# Side-chain changes in a minibinder against a Lactobacillus CAT RNA binding domain-containing protein

The target was a CAT RNA binding domain-containing protein from Lactobacillus, possibly represented here by a single domain. Its site was a mainly helical surface on which nonpolar side chains lay among charged ones.

Target sequence: MLISQVLNNNVILVEDGGKQKIIWGRGIGFKAHAGENYKLKSQDKVFSAISDDDKWLASFKKLSEEVPRKYFELTEKIIQLAREEIDANFDEHLLIPLTDHIFFAVKRYDMGLELSNPMLFDIKRFFHKNTRLVNKLSV

Starting binder, 77 residues: MEKVSKEELEKFSDEELREMKREYFLSLMEAFKDMQEEVKERGEKPTIEDFEEAYDEFLKENGPYFQKVKSELKKRH

A model of the two together, with the target as the first chain:
């Protein structure tokens, strides 16, 4: 894997076989540089539902500094389930907002906010934006 | 999301089967909603482990159907 960018001490952007991926592992970004080869370690997690857009990467970087990796791991699983069947580019629209919504529900529960309705609305909007299928399934 | 029979799956187009998988995926969000409501009724707050468990239970209950739809699409190639 070739390092394209170091996002922070624990998170790097890499190119692997013409595809961009984020690698998240303890300390992997420390003293790392773009242009270096990276070999995946057993403790690392790989995120494929990502964009190389600068604003997207800045948002991911910021959220990764506030939200534990486990939330991103669950969201990646959800998106990979969808990616098998929809569109690789579709998944990048879900990773940040879905991770944020799940983390918000866990950390802000005592404020009486429910995740399900806002998250469902965002997910439905993303699906409708990325598909033009007529409602034949509702017959 | 209502599941359809194998015979009915064979009548759907590739795009209809893909749309069924998208709707199936959306029902995961309903499973998360149902989990959060259940936890709240117990006077508790949801944890990341509650979300992980709800995801795993969703796949356990619905994974075979998801694979049936996927197998029908694969069979057509």
């Amino acid at each position: 894997m070739l390092i394209s960018q170091v996002l922070n001490n624990n998170v790097i952007l890499v190119e692997d076989g013409g595809k961009q991926k984020i690698i998240w592992g303890r300390g992997i970004g420390f003293k790392a540089h773009a242009g270096e080869n990276y070999k995946l370690k057993s403790q690392d997690k790989v995120f494929s539902a990502i964009s190389d857009d600068d604003k997207w990467l800045a948002s991911f970087k910021k959220l990764s500094e506030e939200v534990p990796r486990k939330y991103f791991e669950l969201t990646e699983k959800i998106i990979q389930l969808a990616r098998e069947e929809i569109d690789a580019n579709f998944d990048e629209h879900l990773l940040i907002p879905l991770t944020d919504h799940i983390f918000f529900a866990v950390k802000r529960y005592d404020m009486g906010l429910e995740l399900s309705n806002p998250m469902l609305f965002d997910i439905k909007r993303f699906f409708h934006k990325n598909t033009r299928l007529v409602n034949k399934l509702s017959v | 999301m209502e599941k359809v029979s194998k015979e009915e799956l064979e009548k759907f187009s590739d795009e209809e089967l893909r749309e069924m998988k998208r709707e199936y995926f959306l029902s995961l969000m309903e499973a998360f909603k149902d989990m959060q409501e259940e936890v709240k009724e117990r006077g508790e707050k949801p944890t990341i482990e509650d979300f992980e468990e709800a995801y795993d239970e969703f796949l356990k209950e619905n994974g075979p159907y998801f694979q049936k739809v996927k197998s029908e699409l694969k069979k057509r190639h």

Every structure and binding outcome described here was computed, and none was measured. Each variant was made from the best design so far, called the reference, and compared with it.

## 1. E16->Q/E44->S

In the starting binder, E16 of helix 2 had no lasting target contact, and loop residue E44 grazed target Y109. Predicted affinity was essentially unchanged, so the reference stood. Q16 reached target L137 while S44 made no stable contact, suggesting that both positions were peripheral.

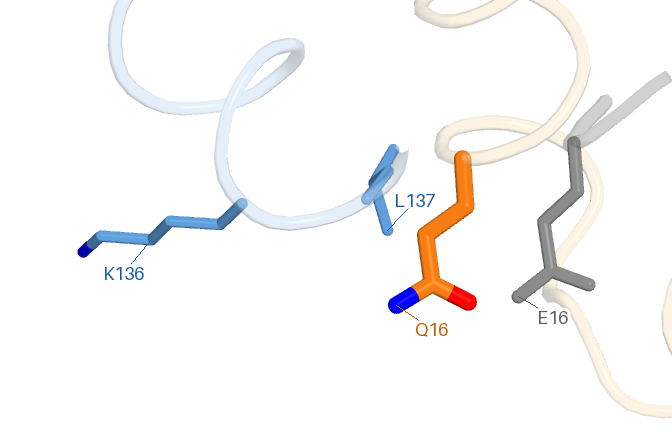
E16->Q near target K136 and L137, with the old side chain gray, the new one orange and target residues blue. Here and below, any dashes link polar atoms that lie close in one sampled model; some don't hold up in repeat predictions, and the text doesn't count them.

## 2. F25->E/F66->W

Binder F25, in helix 2, lay against target I78, A82, I123 and F127, while F66 in helix 3 met target E85. The variant had far lower predicted affinity and no reliable binding pose. Placing a carboxylate among nonpolar residues was probably costly, although the bulkier tryptophan may have contributed.

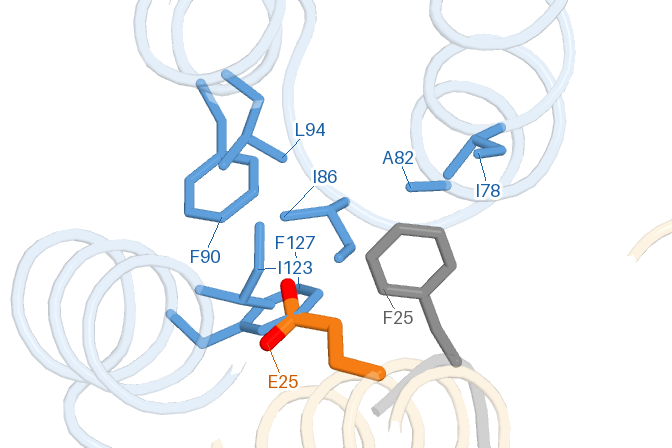
F25->E with target I78, A82, I123 and F127.

## 3. K33->F/Q36->K

On binder helix 2, K33 rested against target S116 and Q36 against target L115. Predicted affinity was much lower, and the complex could not be modelled with confidence. Either the rigid ring or the relocated positive charge may have suited this target loop poorly.

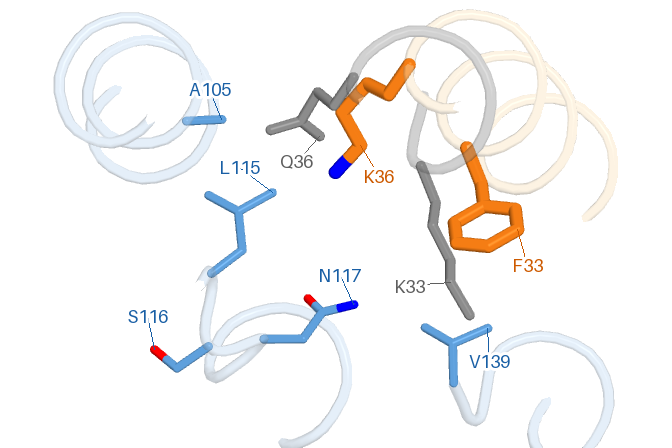
K33->F/Q36->K beside target L115, S116 and N117.

## 4. Q36->L

Binder Q36, the neighbor of target L115, was now changed alone. Predicted affinity was higher, and this variant became the reference.

L36 itself held no steady contact. Elsewhere, binder F25 gained target L81, binder F51 exchanged target L115 for L74, and binder M29 lost target M119. Binder E37 also no longer lay near the like-charged target E114. The benefit therefore seemed indirect, perhaps arising as the helix-favoring leucine let the binder settle differently.

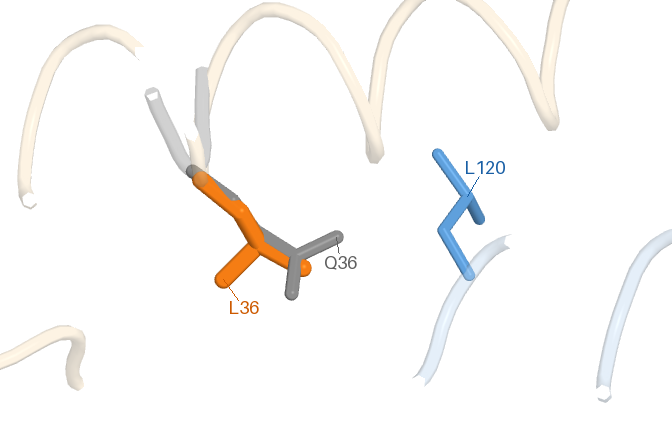
Q36->L with target L120.

## 5. R22->V/I48->V

Binder R22, in helix 2, now only brushed target I86, while I48 in helix 3 leaned on target Y71. The pair gave far lower predicted affinity. V22 met target L133, V48 touched target K70 and Y71, and binder E19 formed a salt bridge with target K136. These contacts did not explain the loss, though shortening I48 may have loosened its fit.

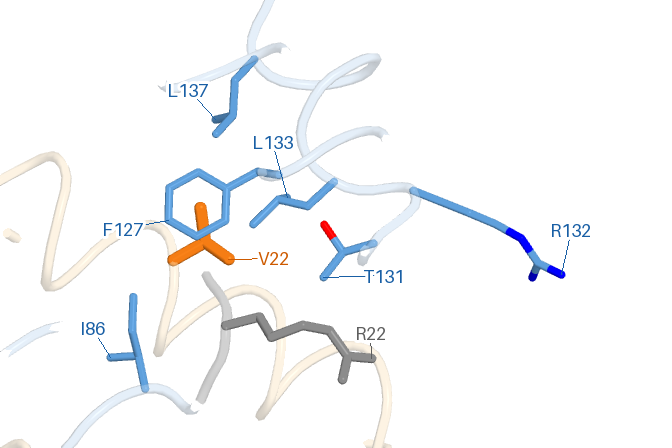
R22->V with target I86, F127 and L133.

## 6. F25->I/L28->G

Binder F25 contacted target I78, L81, A82, I86 and F127, and L28 on the same helix shared I78. Predicted affinity was far lower, with no dependable pose. Both changes removed nonpolar bulk around target I78, and glycine may also have destabilized the helix.

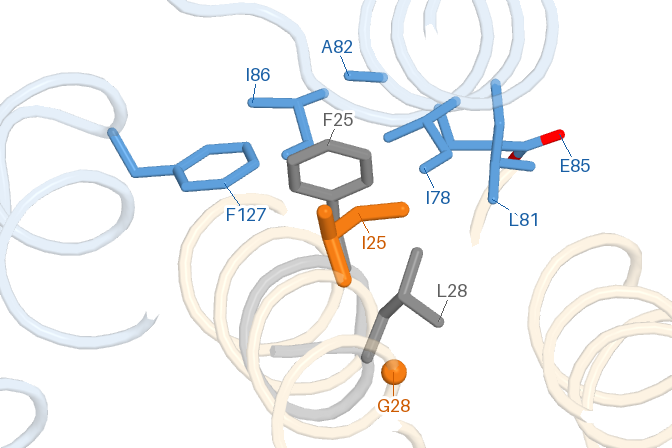
F25->I/L28->G with target I78, L81, A82 and F127.

## 7. E16->I/K40->Q

Binder E16 had no persistent contact, and K40, farther along helix 2, skimmed target Y109 and E114. Much lower predicted affinity followed. I16 stayed unengaged, Q40 lay against target Y109, and binder K21 packed against target E85. Losing a positive charge near target E114 may have mattered, but so light a contact hardly accounted for the drop.

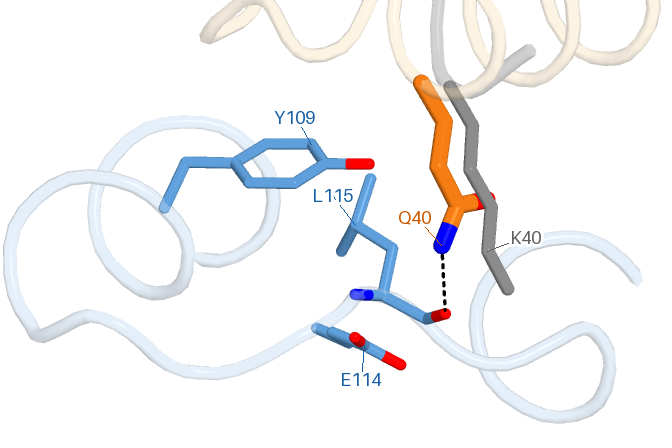
K40->Q near target Y109, E114 and L115.

## 8. K21->E/L59->Q

Binder K21, in helix 2, hydrogen-bonded to the backbone of target E85 and touched target I86, while L59 in helix 3 covered target L81. Predicted affinity was far lower, and no convincing pose emerged. Glutamate would probably be repelled by target E85 and D87, and glutamine would be a poor partner for L81. Their effects could not be separated.

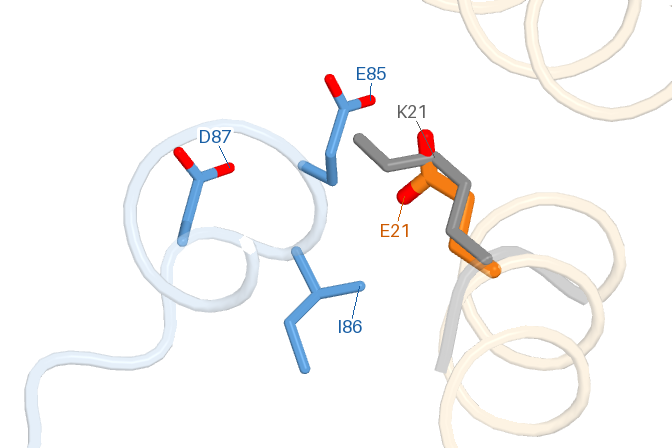
K21->E beside target E85, I86 and D87.

## 9. L28->V/P46->M

Binder L28 packed against target I78, and loop residue P46 against target Y109. This variant was far lower in predicted affinity, and its placement was uncertain. Valine is shorter than leucine and less favorable in helices, while removing proline may have relaxed the loop facing target Y109.

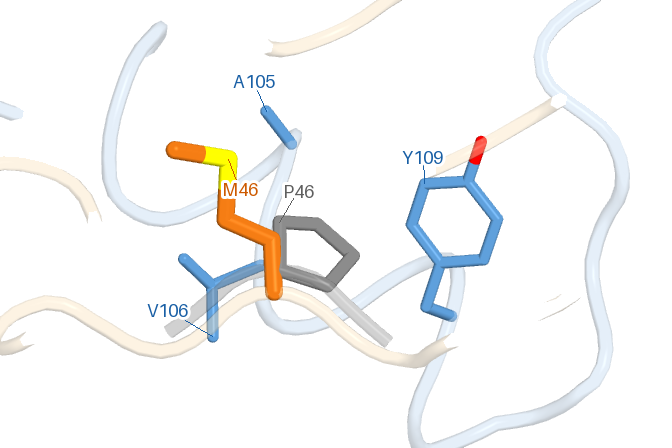
P46->M with target A105, V106 and Y109.

## 10. K33->E

In the reference, binder K33 had no consistent target partner. Reversing its charge left predicted affinity about level, and the change was not kept. E33 packed against target L120 and hydrogen-bonded to its backbone, and binder Y55 bonded to the backbone of target K77. These gains may only have offset the cost of removing water from the carboxylate.

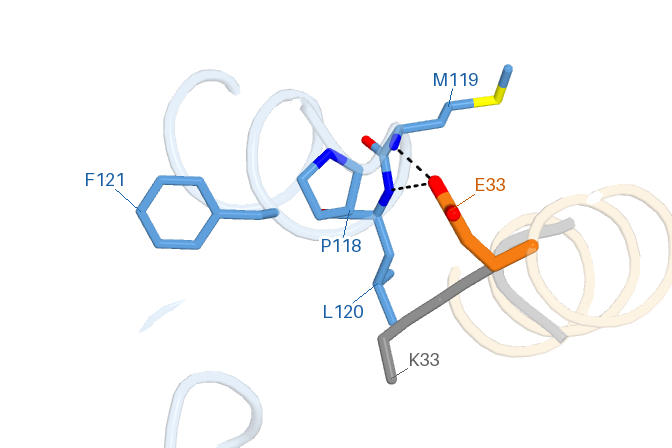
K33->E with target P118, M119 and L120.

## 11. E19->Q/R22->V

On binder helix 2, E19 made glancing contact with target L133 and V134, as R22 did with target I86. Predicted affinity was higher, and both changes entered the reference.

Q19 had no steady partner, whereas V22 packed against target F127, a plausible match for a small nonpolar side chain. Binder K21 lost its backbone bond to target E85, and binder F25 lost target L81. Neither change could be credited alone, but the result cast suspicion on I48->V in variant 5.

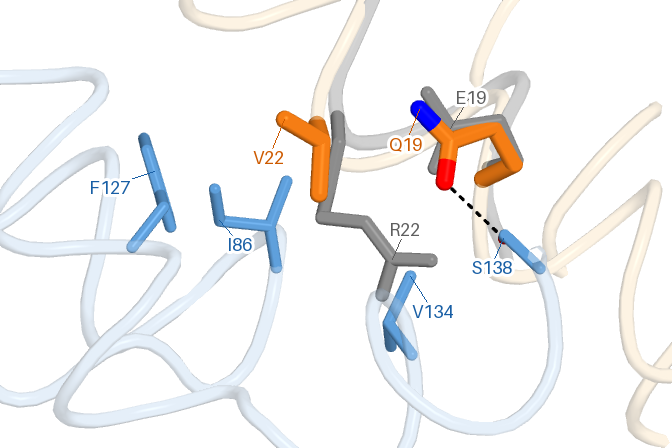
E19->Q/R22->V with target I86, F127 and V134.

## 12. F25->V/E37->Y

Binder F25 now sat among target I78, A82, I86, F90, I123 and F127, while E37, also in helix 2, barely reached target L113. The variant had lower predicted affinity. Y37 packed against target L113, but V25 retained only target A82. Binder K21 and F66 both lost target I86, and K21 lost its salt bridge to target D87. Valine was probably too small for the space the ring had filled.

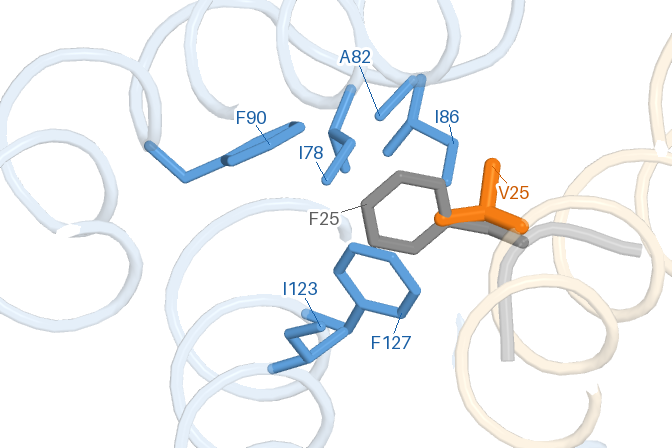
F25->V with target I78, A82, I86, F90, I123 and F127.

## 13. K40->L/Q67->R

Binder K40 lightly touched target L113, and Q67 in helix 3 hydrogen-bonded to target E85. Predicted affinity was lower with these changes. L40 met target Y109, but R67 found no stable partner despite its complementary charge. Binder M29 regained target M119, and binder K21 traded its salt bridge to target D87 for a backbone bond to target E85. The lost polar contacts may have outweighed the added packing.

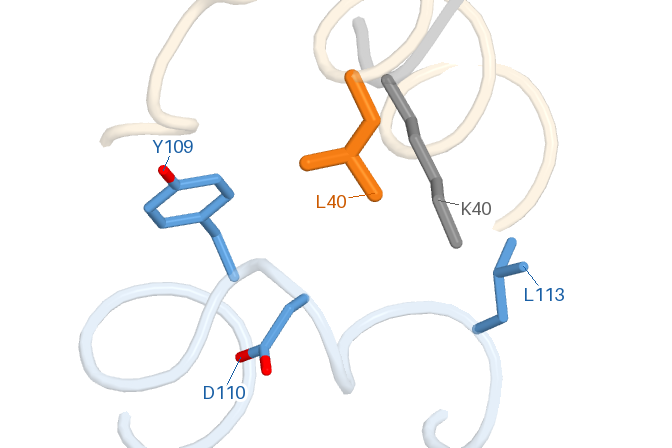
K40->L near target Y109, D110 and L113.

## 14. M29->F/E44->Q

Binder M29, in helix 2, contacted target I78, L120 and I123, while E44 lay at the fringe of target Y109. No clear difference in predicted affinity resulted, and the reference was retained. F29 reached target L98 and M119 and kept L120 and I123, but lost I78. Q44 made no lasting contact, and binder Y55 bonded to the backbone of target K77. The ring apparently fitted without a net benefit.

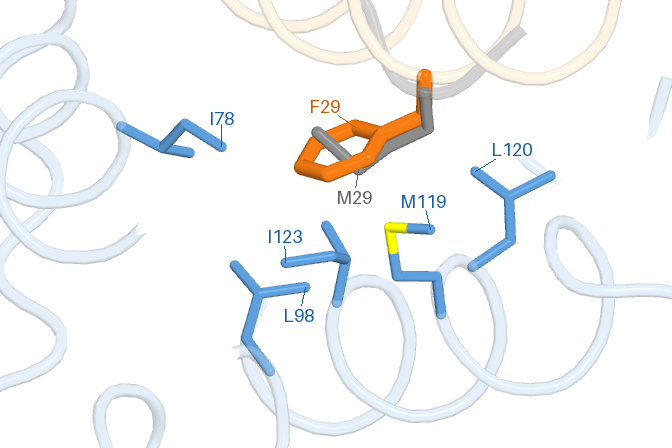
M29->F among target I78, L98, M119, L120 and I123.

## 15. M29->F/K33->E

Binder M29 again started against target I78, L120 and I123, and K33, one turn away, grazed target L113 and N117. Together the changes gave higher predicted affinity, and both were carried forward.

F29 added target L98 and M119 while keeping I78. E33 packed against target P118 and L120 and hydrogen-bonded to the backbone of M119 and L120. Binder I48 also gained target L74, and binder F51 gained target M119. Neither change had helped in its earlier setting, so they may have cooperated, with the ring filling nonpolar space as the carboxylate held the adjoining backbone amides.

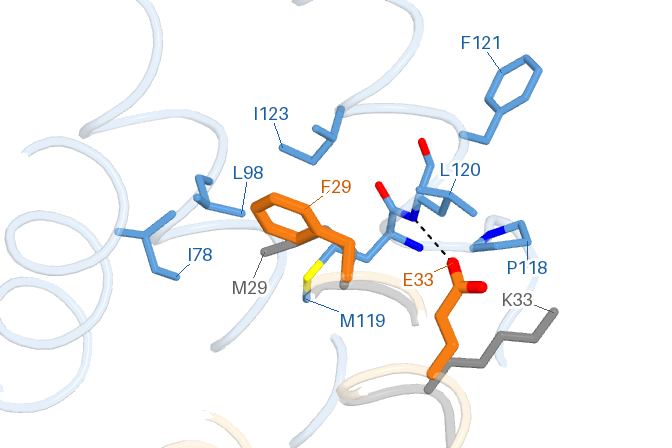
M29->F/K33->E with target I78, L98, P118, M119 and L120.

## 16. Y55->F

Binder Y55, in helix 3, lay across target L74, K77 and I78. Without its hydroxyl, predicted affinity was lower. F55 kept those contacts and added target L81, so lost packing was an unlikely cause. The hydroxyl may have mattered through the bond to the target K77 backbone seen in some earlier models.

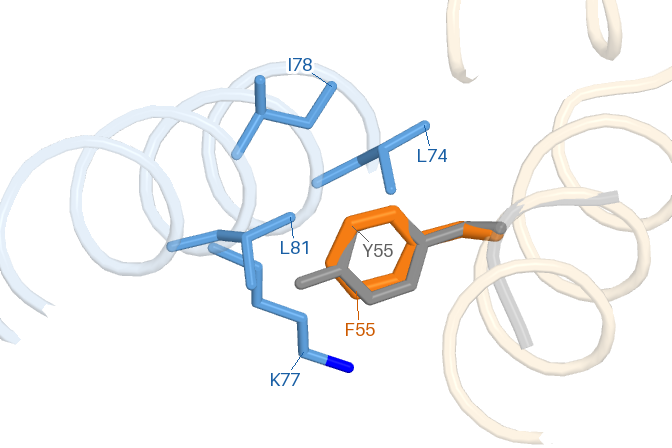
Y55->F with target L74, K77, I78 and L81.

## 17. I48->K/F66->H

On binder helix 3, I48 contacted target K70, Y71 and L74, and F66 contacted target E85 and I86. Predicted affinity was much lower, and no pose could be trusted. Lysine would bring a positive charge beside target K70, and histidine would offer target I86 a more polar ring. Either could have weakened the interface.

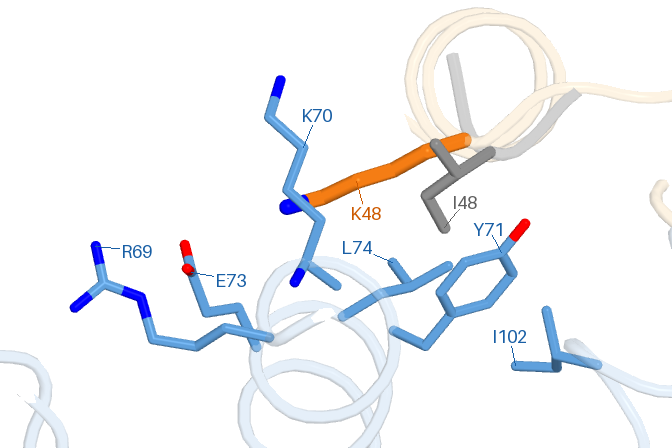
I48->K with target K70, Y71 and L74.

## 18. L26->A

Binder L26, in helix 2, rested on target L120 and K124. Shortening it gave lower predicted affinity. A26 no longer held either residue, binder F25 lost target F90, and binder F29 and F32 lost target M119. Although binder F25 and Y55 gained target L81, the leucine appeared to support packing beyond its own contacts.

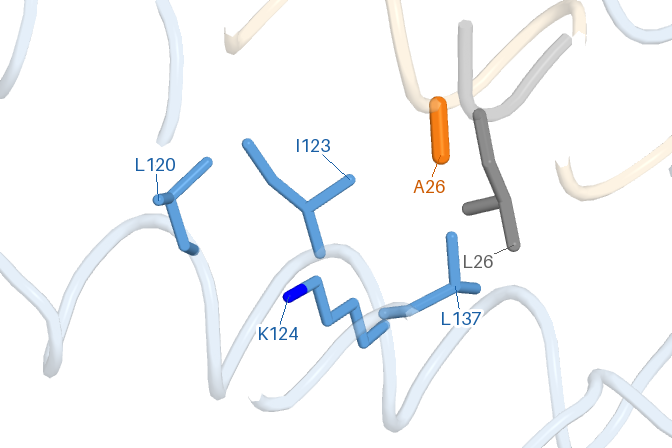
L26->A with target L120, I123 and K124.

## The final design and the target's preferences

Variant 15 was the best design, carrying E19->Q/R22->V/M29->F/K33->E/Q36->L. Its interface was confidently modelled, and its predicted affinity was far higher than that of the starting binder.

Final sequence: MEKVSKEELEKFSDEELRQMKVEYFLSLFEAFEDMLEEVKERGEKPTIEDFEEAYDEFLKENGPYFQKVKSELKKRH

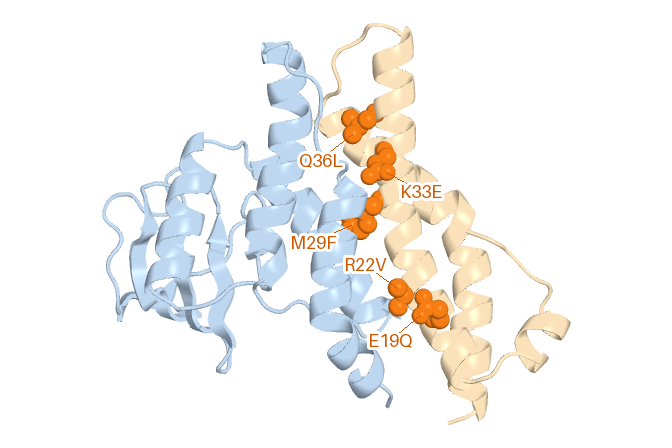
The final complex, with the target pale blue, the binder pale orange and side chains differing from the start as orange spheres.

The predictions favored large nonpolar side chains on binder helix 2, where F25, L26, L28, F29 and F32 covered the target surface around I78, L120 and F127, with V22 at its edge. On helix 3, binder I48, F51, Y55, L59 and F66 extended this cover from target Y71 to I86, and tyrosine was preferred to phenylalanine at position 55. Binder P46 lay against target Y109, and L36 seemed to help indirectly.

Around this core, the models favored matched polar groups. Binder E33, accompanied by F29, bound the backbone of target M119 and L120. Binder K21 paired with target D87, binder K45 with target D110, binder E49 and E52 with target K70, and binder Q67 and K70 with target E85.

The predictions argued against shrinking the core side chains, making them polar, or placing like charges near target K70 or D87. Both variants that replaced binder K40 also fared worse. Most of these cautions rested on paired changes, and only the losses at binder L26 and Y55 were isolated.